# Mutating a nanobody against a pyocin S6 family immunity protein

The target was a pyocin S6 family toxin immunity protein from Pseudomonas.

Target sequence: MSEDDNKAGSPTLQRRNERDQQNLMFLCIAGFFPDGHENEFVQFELDVAPEFNQAVLDLIGWSSLEDGVRHGVVELTATQVRQIENVLGKPIPSDLDIYISVFA

Starting nanobody, numbered sequentially along the chain: EVQLLESGGGEVQPGGSLRLSCAASGFSIESSLMSWYRQAPGKQREWVSTIVTPEVIAYAESVKGRFTISRDNAKNTLYLQMSSLRAEDTAVYYCAALVQDEEGHIVGYYWGQGTLVTVKP

The two are predicted to dock like this:
Amino acid sequence: MSEDDNKAGSPTLQRRNERDQQNLMFLCIAGFFPDGHENEFVQFELDVAPEFNQAVLDLIGWSSLEDGVRHGVVELTATQVRQIENVLGKPIPSDLDIYISVFA
Amino acid sequence: EVQLLESGGGEVQPGGSLRLSCAASGFSIESSLMSWYRQAPGKQREWVSTIVTPEVIAYAESVKGRFTISRDNAKNTLYLQMSSLRAEDTAVYYCAALVQDEEGHIVGYYWGQGTLVTVKP
Repeated sequence: MSEDDNKAGSPTLQRRNERDQQNLMFLCIAGFFPDGHENEFVQFELDVAPEFNQAVLDLIGWSSLEDGVRHGVVELTATQVRQIENVLGKPIPSDLDIYISVFA
Repeated sequence: EVQLLESGGGEVQPGGSLRLSCAASGFSIESSLMSWYRQAPGKQREWVSTIVTPEVIAYAESVKGRFTISRDNAKNTLYLQMSSLRAEDTAVYYCAALVQDEEGHIVGYYWGQGTLVTVKP
């Protein structure tokens, strides 16, 4: 059984599936007020641009985006948040609980 | 109003099976990152499994091969099929949602109240 049999009659479908899977995954940073706060909505959201993926993955100890799915939604330490700020060149609020996940 | 309601917990013998359900309302599970977590007495909450799409699914090493996450978009319900249960699987199981709106922006991060699974010795 091989992928060659699946590609024989559908070159456009094969390319779309490959692109769709690439487009399904990105690192998302989200900030929320700490537990107990009446406002449960997101207060900060930042999608990591693809050129920064590897640097952010290295900082948090993930080997790839696919590996990141295996962590679910992970709260970042204050140290990790500051390191990510430096990598991205963008401020991240220090008064929120900051999470990172692989999203689609 | 976002709500997550878990059900299906109970007592089971070692090696047994249970299916947990998490009925979601106020948002679509299809576009959201859906997870199961668990917390055993006296321990920190532990990630169990996440589904981002039917093709992007992950499991904690301790449950691989025994647990299966799935969803029914028509019923807006997340499932966790648990088999080959062990005493170590005894915990309160929580459904969690990192919710997206229709434009793909994160809205909120929500938890259910939990359902107790007890694996008797």

Every structure and outcome here was predicted by computer, and none was measured.

## 1. S31Y + I106V

Our first mutant, S31Y + I106V, ranked higher than the start and became the running best. In the binder's CDR3, Ile106 had rested against the target's Cys28, Val42, Glu45 and Phe103. The smaller valine kept the contacts with Val42 and Glu45, including a backbone hydrogen bond to the latter. In CDR1, Tyr31 only grazed target Phe103, as serine had, so the contacts did not explain the gain.

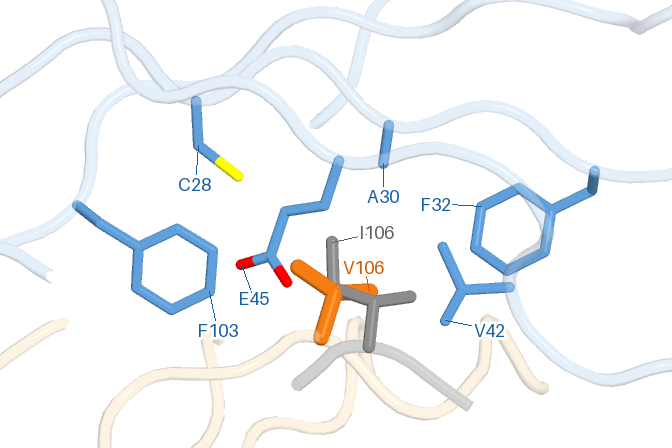
I106V among target Cys28, Ala30, Phe32, Val42, Glu45 and Phe103, with the old side chain gray, the new one orange and target residues blue. Only one of the repeated predictions is pictured each time, with dashes for its possible hydrogen bonds; the description keeps to bonds found in a majority of the models.

## 2. Y31V + V107M

Y31V + V107M brought a large predicted loss and was dropped. Binder Val107 had leaned on target Phe41 while its backbone hydrogen-bonded to that of Val42, whereas Tyr31 was peripheral. A flexible methionine may have supported that backbone pairing less well than a β-branched residue. But the mutant could not be placed reliably on the target, so we had no new contacts to inspect.

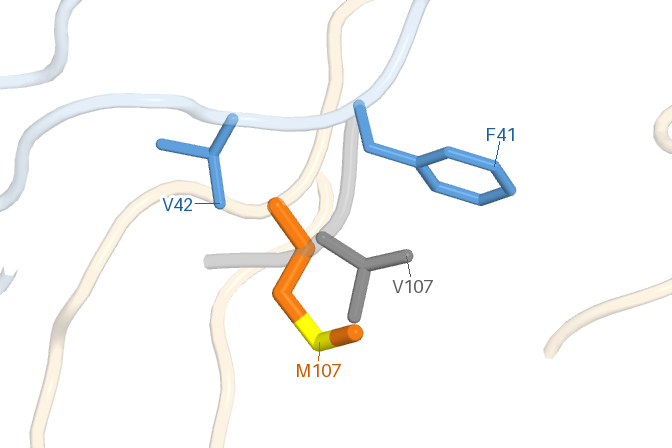
V107M, laid onto the earlier design's pose, beside target Phe41 and Val42.

## 3. V52L + H105V

Next came V52L + H105V, which ranked far lower than the running best. In the binder's CDR2, Val52 had sat against target Phe103 and Ala104, while His105 in CDR3 hydrogen-bonded to target Thr12 and Glu45. A valine side chain cannot make those bonds, and leucine may have crowded position 52. With no trustworthy structure for the mutant, either explanation remained possible.

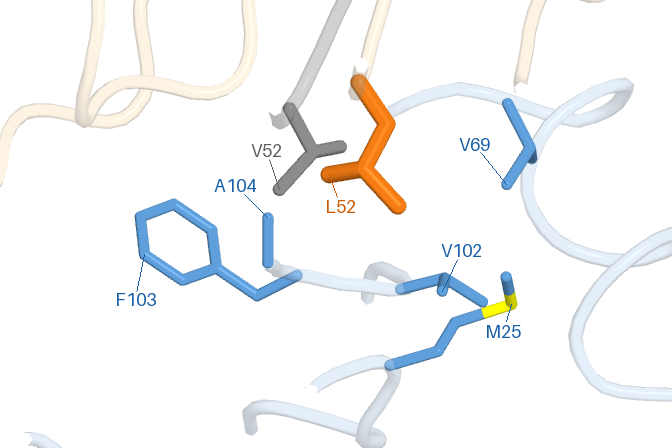
V52L with target Met25, Val69, Val102, Phe103 and Ala104.

## 4. E102S

E102S ranked about level with the running best and was not carried forward. Glu102, in the binder's CDR3, had no consistent partner on the target, and serine merely brushed target Arg16. Removing a negative charge here made little difference, as we might expect at the edge of an interface.

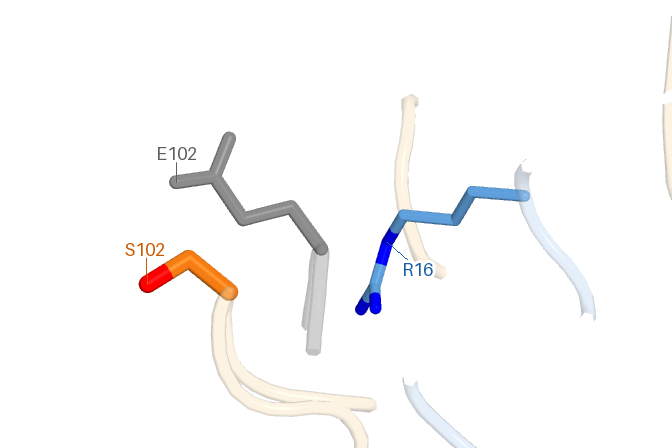
E102S near target Arg16.

## 5. H105N + V107I

The pair H105N + V107I underperformed badly in silico and was set aside. Both mutations look mild, yet the binder's placement became uncertain. Asparagine can form hydrogen bonds, but it is shorter than histidine and may not have reached target Thr12 and Glu45. Isoleucine added one carbon where binder Val107 had met target Phe41. This mutant alone could not separate their effects.

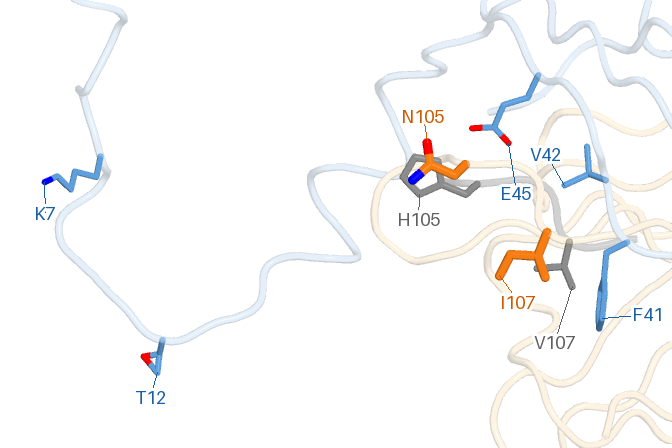
H105N + V107I with target Lys7, Thr12, Phe41, Val42 and Glu45.

## 6. L33Y + G108Y

With L33Y + G108Y, the design ranked far lower, and the running best stood. Binder Leu33, in CDR1, had covered the hydrophobic target residues Val73 and Phe103, while Gly108 in CDR3 lay just within reach of target Phe32 and Glu40. No dependable complex emerged. Either site may have lacked room for a tyrosine ring, and replacing glycine also restricts the shapes a loop can adopt.

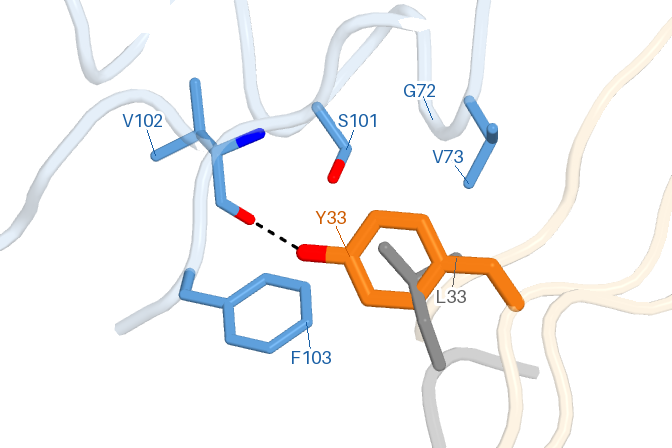
L33Y with target Gly72, Val73, Ser101, Val102 and Phe103.

## 7. G104N + H105E

A large predicted loss followed G104N + H105E, and neither mutation was kept. Binder Gly104 had skimmed target Arg15 and Glu45, next to the hydrogen bonds made by His105. Glutamate at 105 would bring a negative charge toward target Glu45, so repulsion was plausible, although the new geometry was unresolved. Notice that valine, asparagine and glutamate had now all fared poorly here, always alongside another mutation.

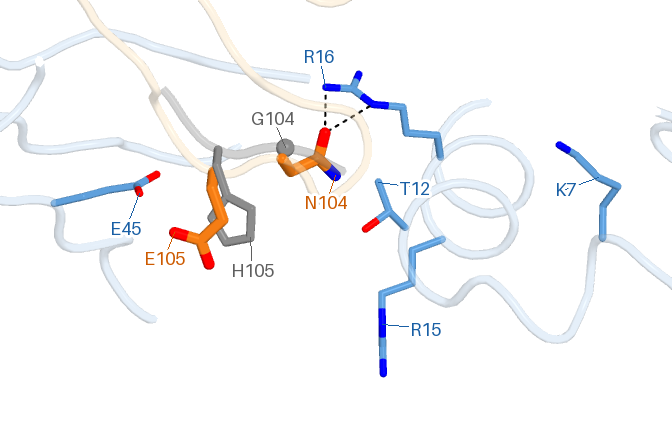
G104N + H105E with target Lys7, Thr12, Arg15, Arg16 and Glu45.

## 8. Y59D + L98T

Y59D + L98T ranked far below the running best and was discarded. Leu98, in the binder's CDR3, had nestled against target Phe32, Val73 and Phe103, while Tyr59 in CDR2 made only glancing contact with target Arg70. The mutant had no convincing position on the target. Threonine, smaller and more polar than leucine, probably covered the hydrophobic patch poorly, though the aspartate may also have contributed.

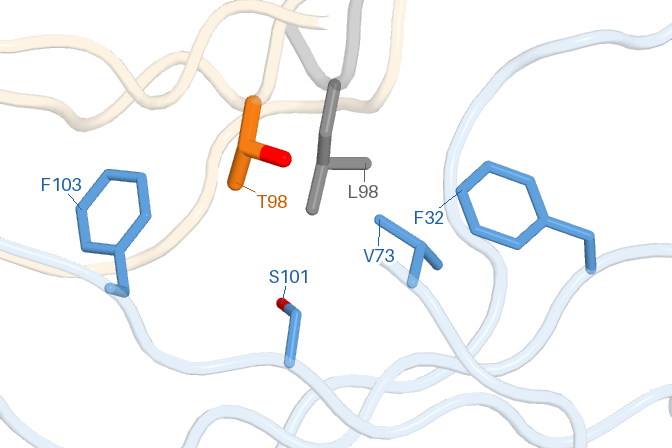
L98T with target Phe32, Val73, Ser101 and Phe103.

## 9. T53I + Y109F

In silico, T53I + Y109F underperformed by a wide margin, leaving the running best in place. The ring of binder Tyr109, in CDR3, had lain against target Phe32, Val73 and Tyr99, and Thr53 in CDR2 had just reached target Ala104. Phenylalanine keeps the ring and loses only the hydroxyl, so the old contacts offered no clear explanation. The new ones were too uncertain to read.

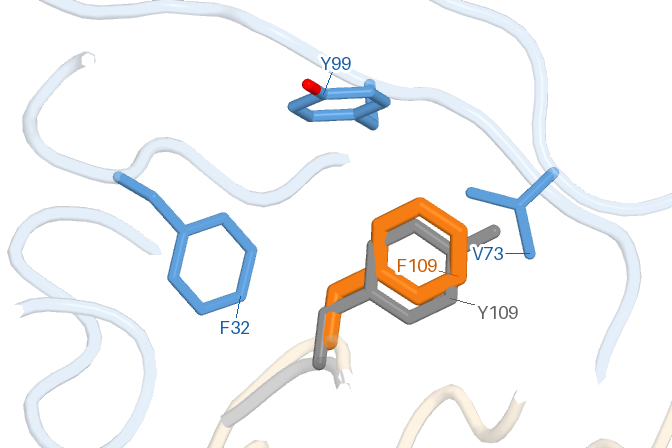
Y109F with target Phe32, Val73 and Tyr99.

## 10. V106H

V106H left the ranking essentially unchanged, so valine stayed. The binder's new histidine kept the backbone hydrogen bond to target Glu45, added a side-chain bond to it, and lay against Cys28, Ala30 and Val42. Binder Tyr110 also settled against target Glu40. Why did these contacts bring no gain? Perhaps the cost of taking a polar ring out of water offset them.

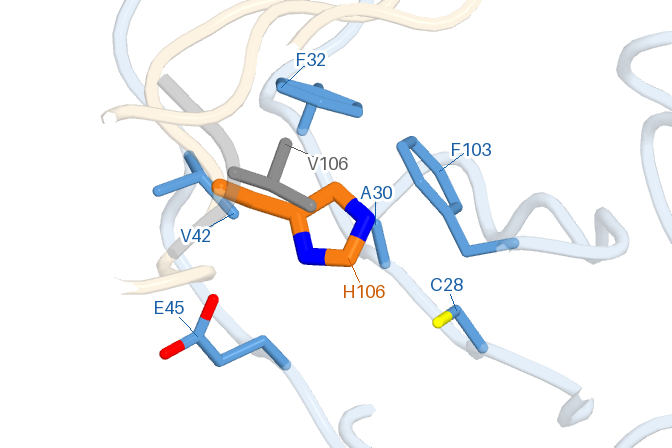
V106H among target Cys28, Ala30, Phe32, Val42, Glu45 and Phe103.

## 11. D101W + G108I

D101W + G108I produced a steep predicted loss and went no further. In the binder's CDR3, Asp101 had made no lasting target contact, and Gly108 had lightly met target Phe32 and Glu40. The mutant could not be positioned with confidence. Since both tyrosine and isoleucine at 108 had accompanied large losses, the loop may have needed glycine's small size or flexibility, though neither was tested alone.

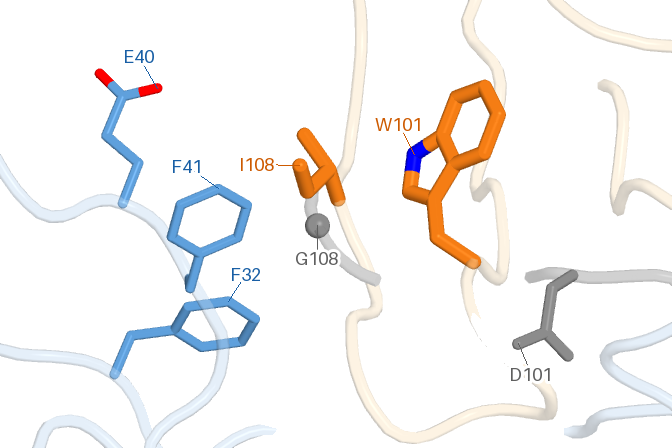
D101W + G108I with target Phe32, Glu40 and Phe41.

## 12. L98K + G104L

The mutant L98K + G104L ranked far lower and was not retained. In the earlier arrangement, lysine would put a charge where binder Leu98 had met target Phe32, Val73 and Phe103, and burying an unpaired charge is costly. Leucine in place of binder Gly104 might also have strained the loop. These were only inferences, because the prediction gave no reliable arrangement for the mutant.

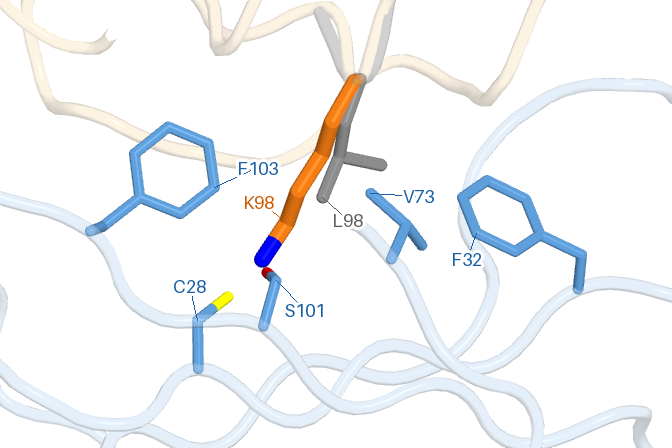
L98K, laid onto the earlier design's pose, with target Cys28, Phe32, Val73, Ser101 and Phe103.

## 13. Q100K + V107I

Q100K + V107I strongly outperformed the running best in silico and replaced it. Yet the contacts of these CDR3 residues looked much the same. Binder Lys100 lay against target Phe103, as glutamine had, and Ile107 preserved both the contact with target Phe41 and the backbone pairing with Val42.

Lysine's charge may have suited the nearby acidic target residues Glu45 and Asp47, or isoleucine may have fitted better while keeping valine's β-branch. We could not credit either alone. Recall that V107I had also appeared in mutant 5, where suspicion now shifted toward H105N.

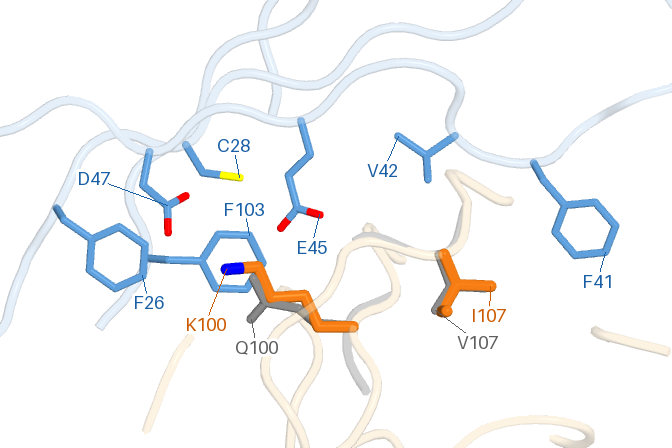
Q100K + V107I with target Phe26, Cys28, Phe41, Val42, Glu45, Asp47 and Phe103.

## 14. Y59W + I107L

Against the new running best, Y59W + I107L ranked far lower and was dropped. Binder Ile107 had engaged target Phe41 and Val42, while Tyr59 only skirted target Arg70. Leucine matches isoleucine in size but branches farther from the backbone, which may have made the pairing with Val42 less favorable. With the mutant's placement in doubt, the bulky tryptophan could not be ruled out.

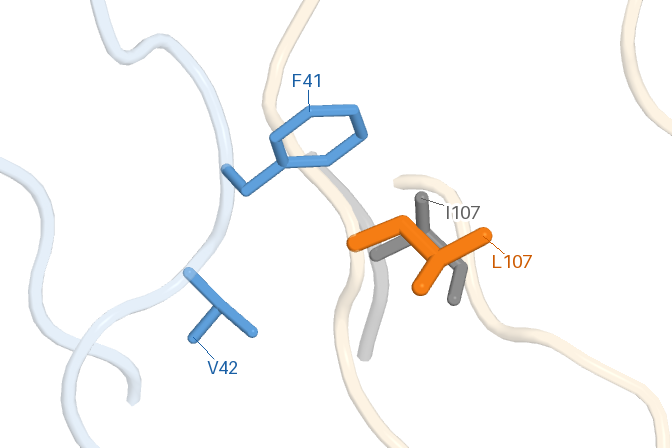
I107L, laid onto the earlier design's pose, beside target Phe41 and Val42.

## 15. I107F + Y110V

For I107F + Y110V the predicted loss was large, and the running best held. Binder Phe107 kept the backbone bond to target Val42 but no longer rested on Phe41. Farther along CDR3, Val110 lost tyrosine's light contacts with target Glu40 and Phe41. Binder Thr50 also parted from target Val69, and binder Val106 from target Ala30, suggesting a shift that spread across the interface.

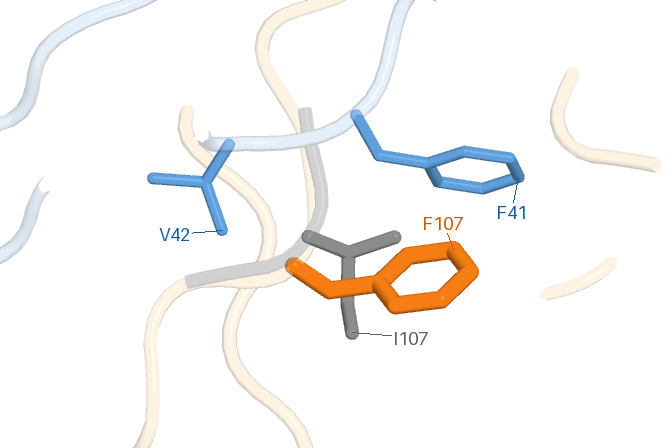
I107F beside target Phe41 and Val42.

## 16. V99A

V99A gave a predicted gain and was carried forward as the running best. Neither valine nor alanine at this binder CDR3 position made persistent contact with the target, so the contacts did not account for it. A smaller side chain may have helped the loop position its neighbors, Leu98 and Lys100, which both met target Phe103.

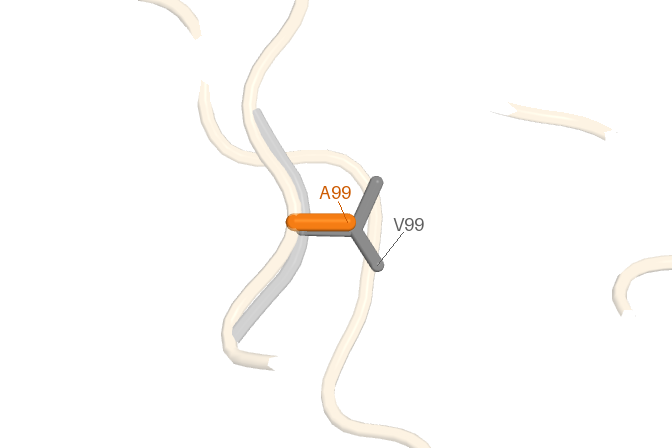
V99A, with no target residue close enough to be drawn.

## 17. T50L

On its own, T50L underperformed heavily in silico, and threonine stayed. Thr50, in the binder's CDR2, had sat against Val69 on a target helix, and leucine did the same. A more hydrophobic partner for valine sounds attractive, but it may have been too bulky here. The contact itself did not reveal the cause.

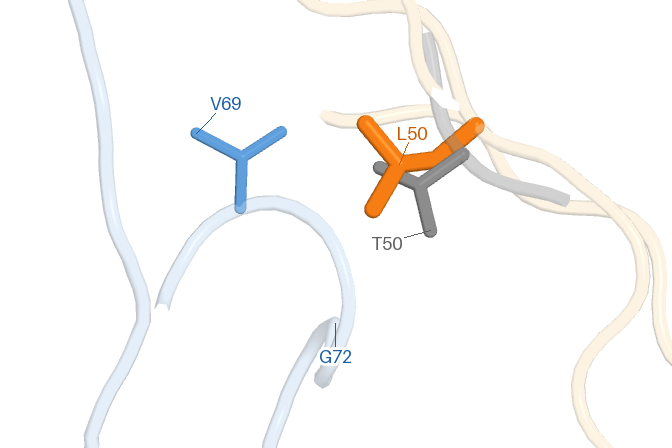
T50L with target Val69 and Gly72.

## 18. I107L + Y110L

I107L + Y110L ranked lower than the running best and was not adopted. Binder Leu107 lost isoleucine's backbone hydrogen bond to target Val42 and only grazed Phe41 and Val42. Binder Leu110 gave up tyrosine's faint contact with Phe41. This again fitted a preference for β-branching at 107, although the mutation at 110 may have shared responsibility.

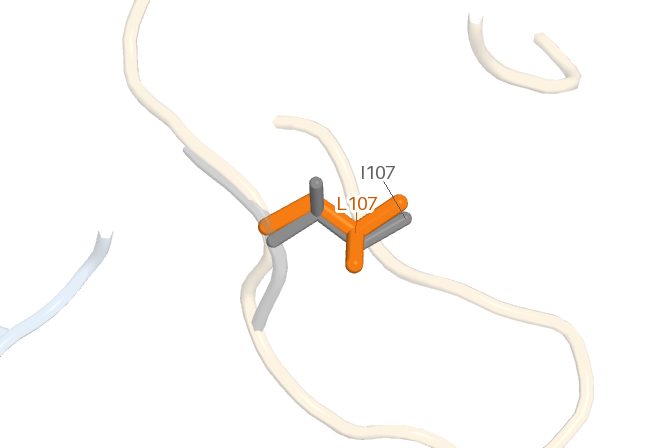
I107L, with no target residue near enough to be drawn.

## What this target wants from a binder

The overall best was mutant 16, carrying S31Y + V99A + Q100K + I106V + V107I. It ranked far higher than the start, and its interface was predicted with confidence.

Final sequence: EVQLLESGGGEVQPGGSLRLSCAASGFSIEYSLMSWYRQAPGKQREWVSTIVTPEVIAYAESVKGRFTISRDNAKNTLYLQMSSLRAEDTAVYYCAALAKDEEGHVIGYYWGQGTLVTVKP

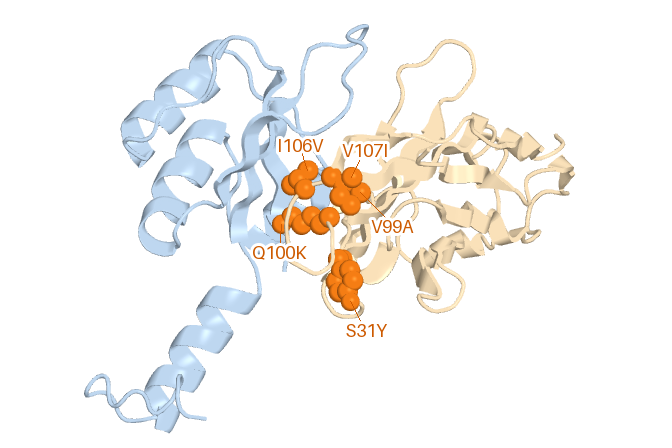
The whole final complex, with the target pale blue, the binder pale orange and side chains that differ from the start as orange spheres.

So what should we take away? The predictions favored hydrophobic cover for the target's Phe32, Val73 and Phe103, supplied by binder Leu33, Leu98 and Tyr109, with Val52 and Lys100 also against Phe103. At the target's helical Val69 and Arg70, the best design kept framework Trp47 and the compact Thr50, Val56 and Ala58.

In CDR3, they favored backbone hydrogen bonds from binder 106 to target Glu45 and from binder 107 to target Val42. Position 106 accepted valine or histidine, while 107 did best as β-branched isoleucine, together with Lys100. Alanine was preferred to valine at 99, and His105 and the glycines at 104 and 108 appeared worth preserving.

The clearest thing to avoid was leucine at binder position 50. More tentatively, because these mutations came in pairs, the predictions disfavored polar or charged residues at 98, extra bulk at 33, 52 or 108, and methionine, leucine or phenylalanine at 107.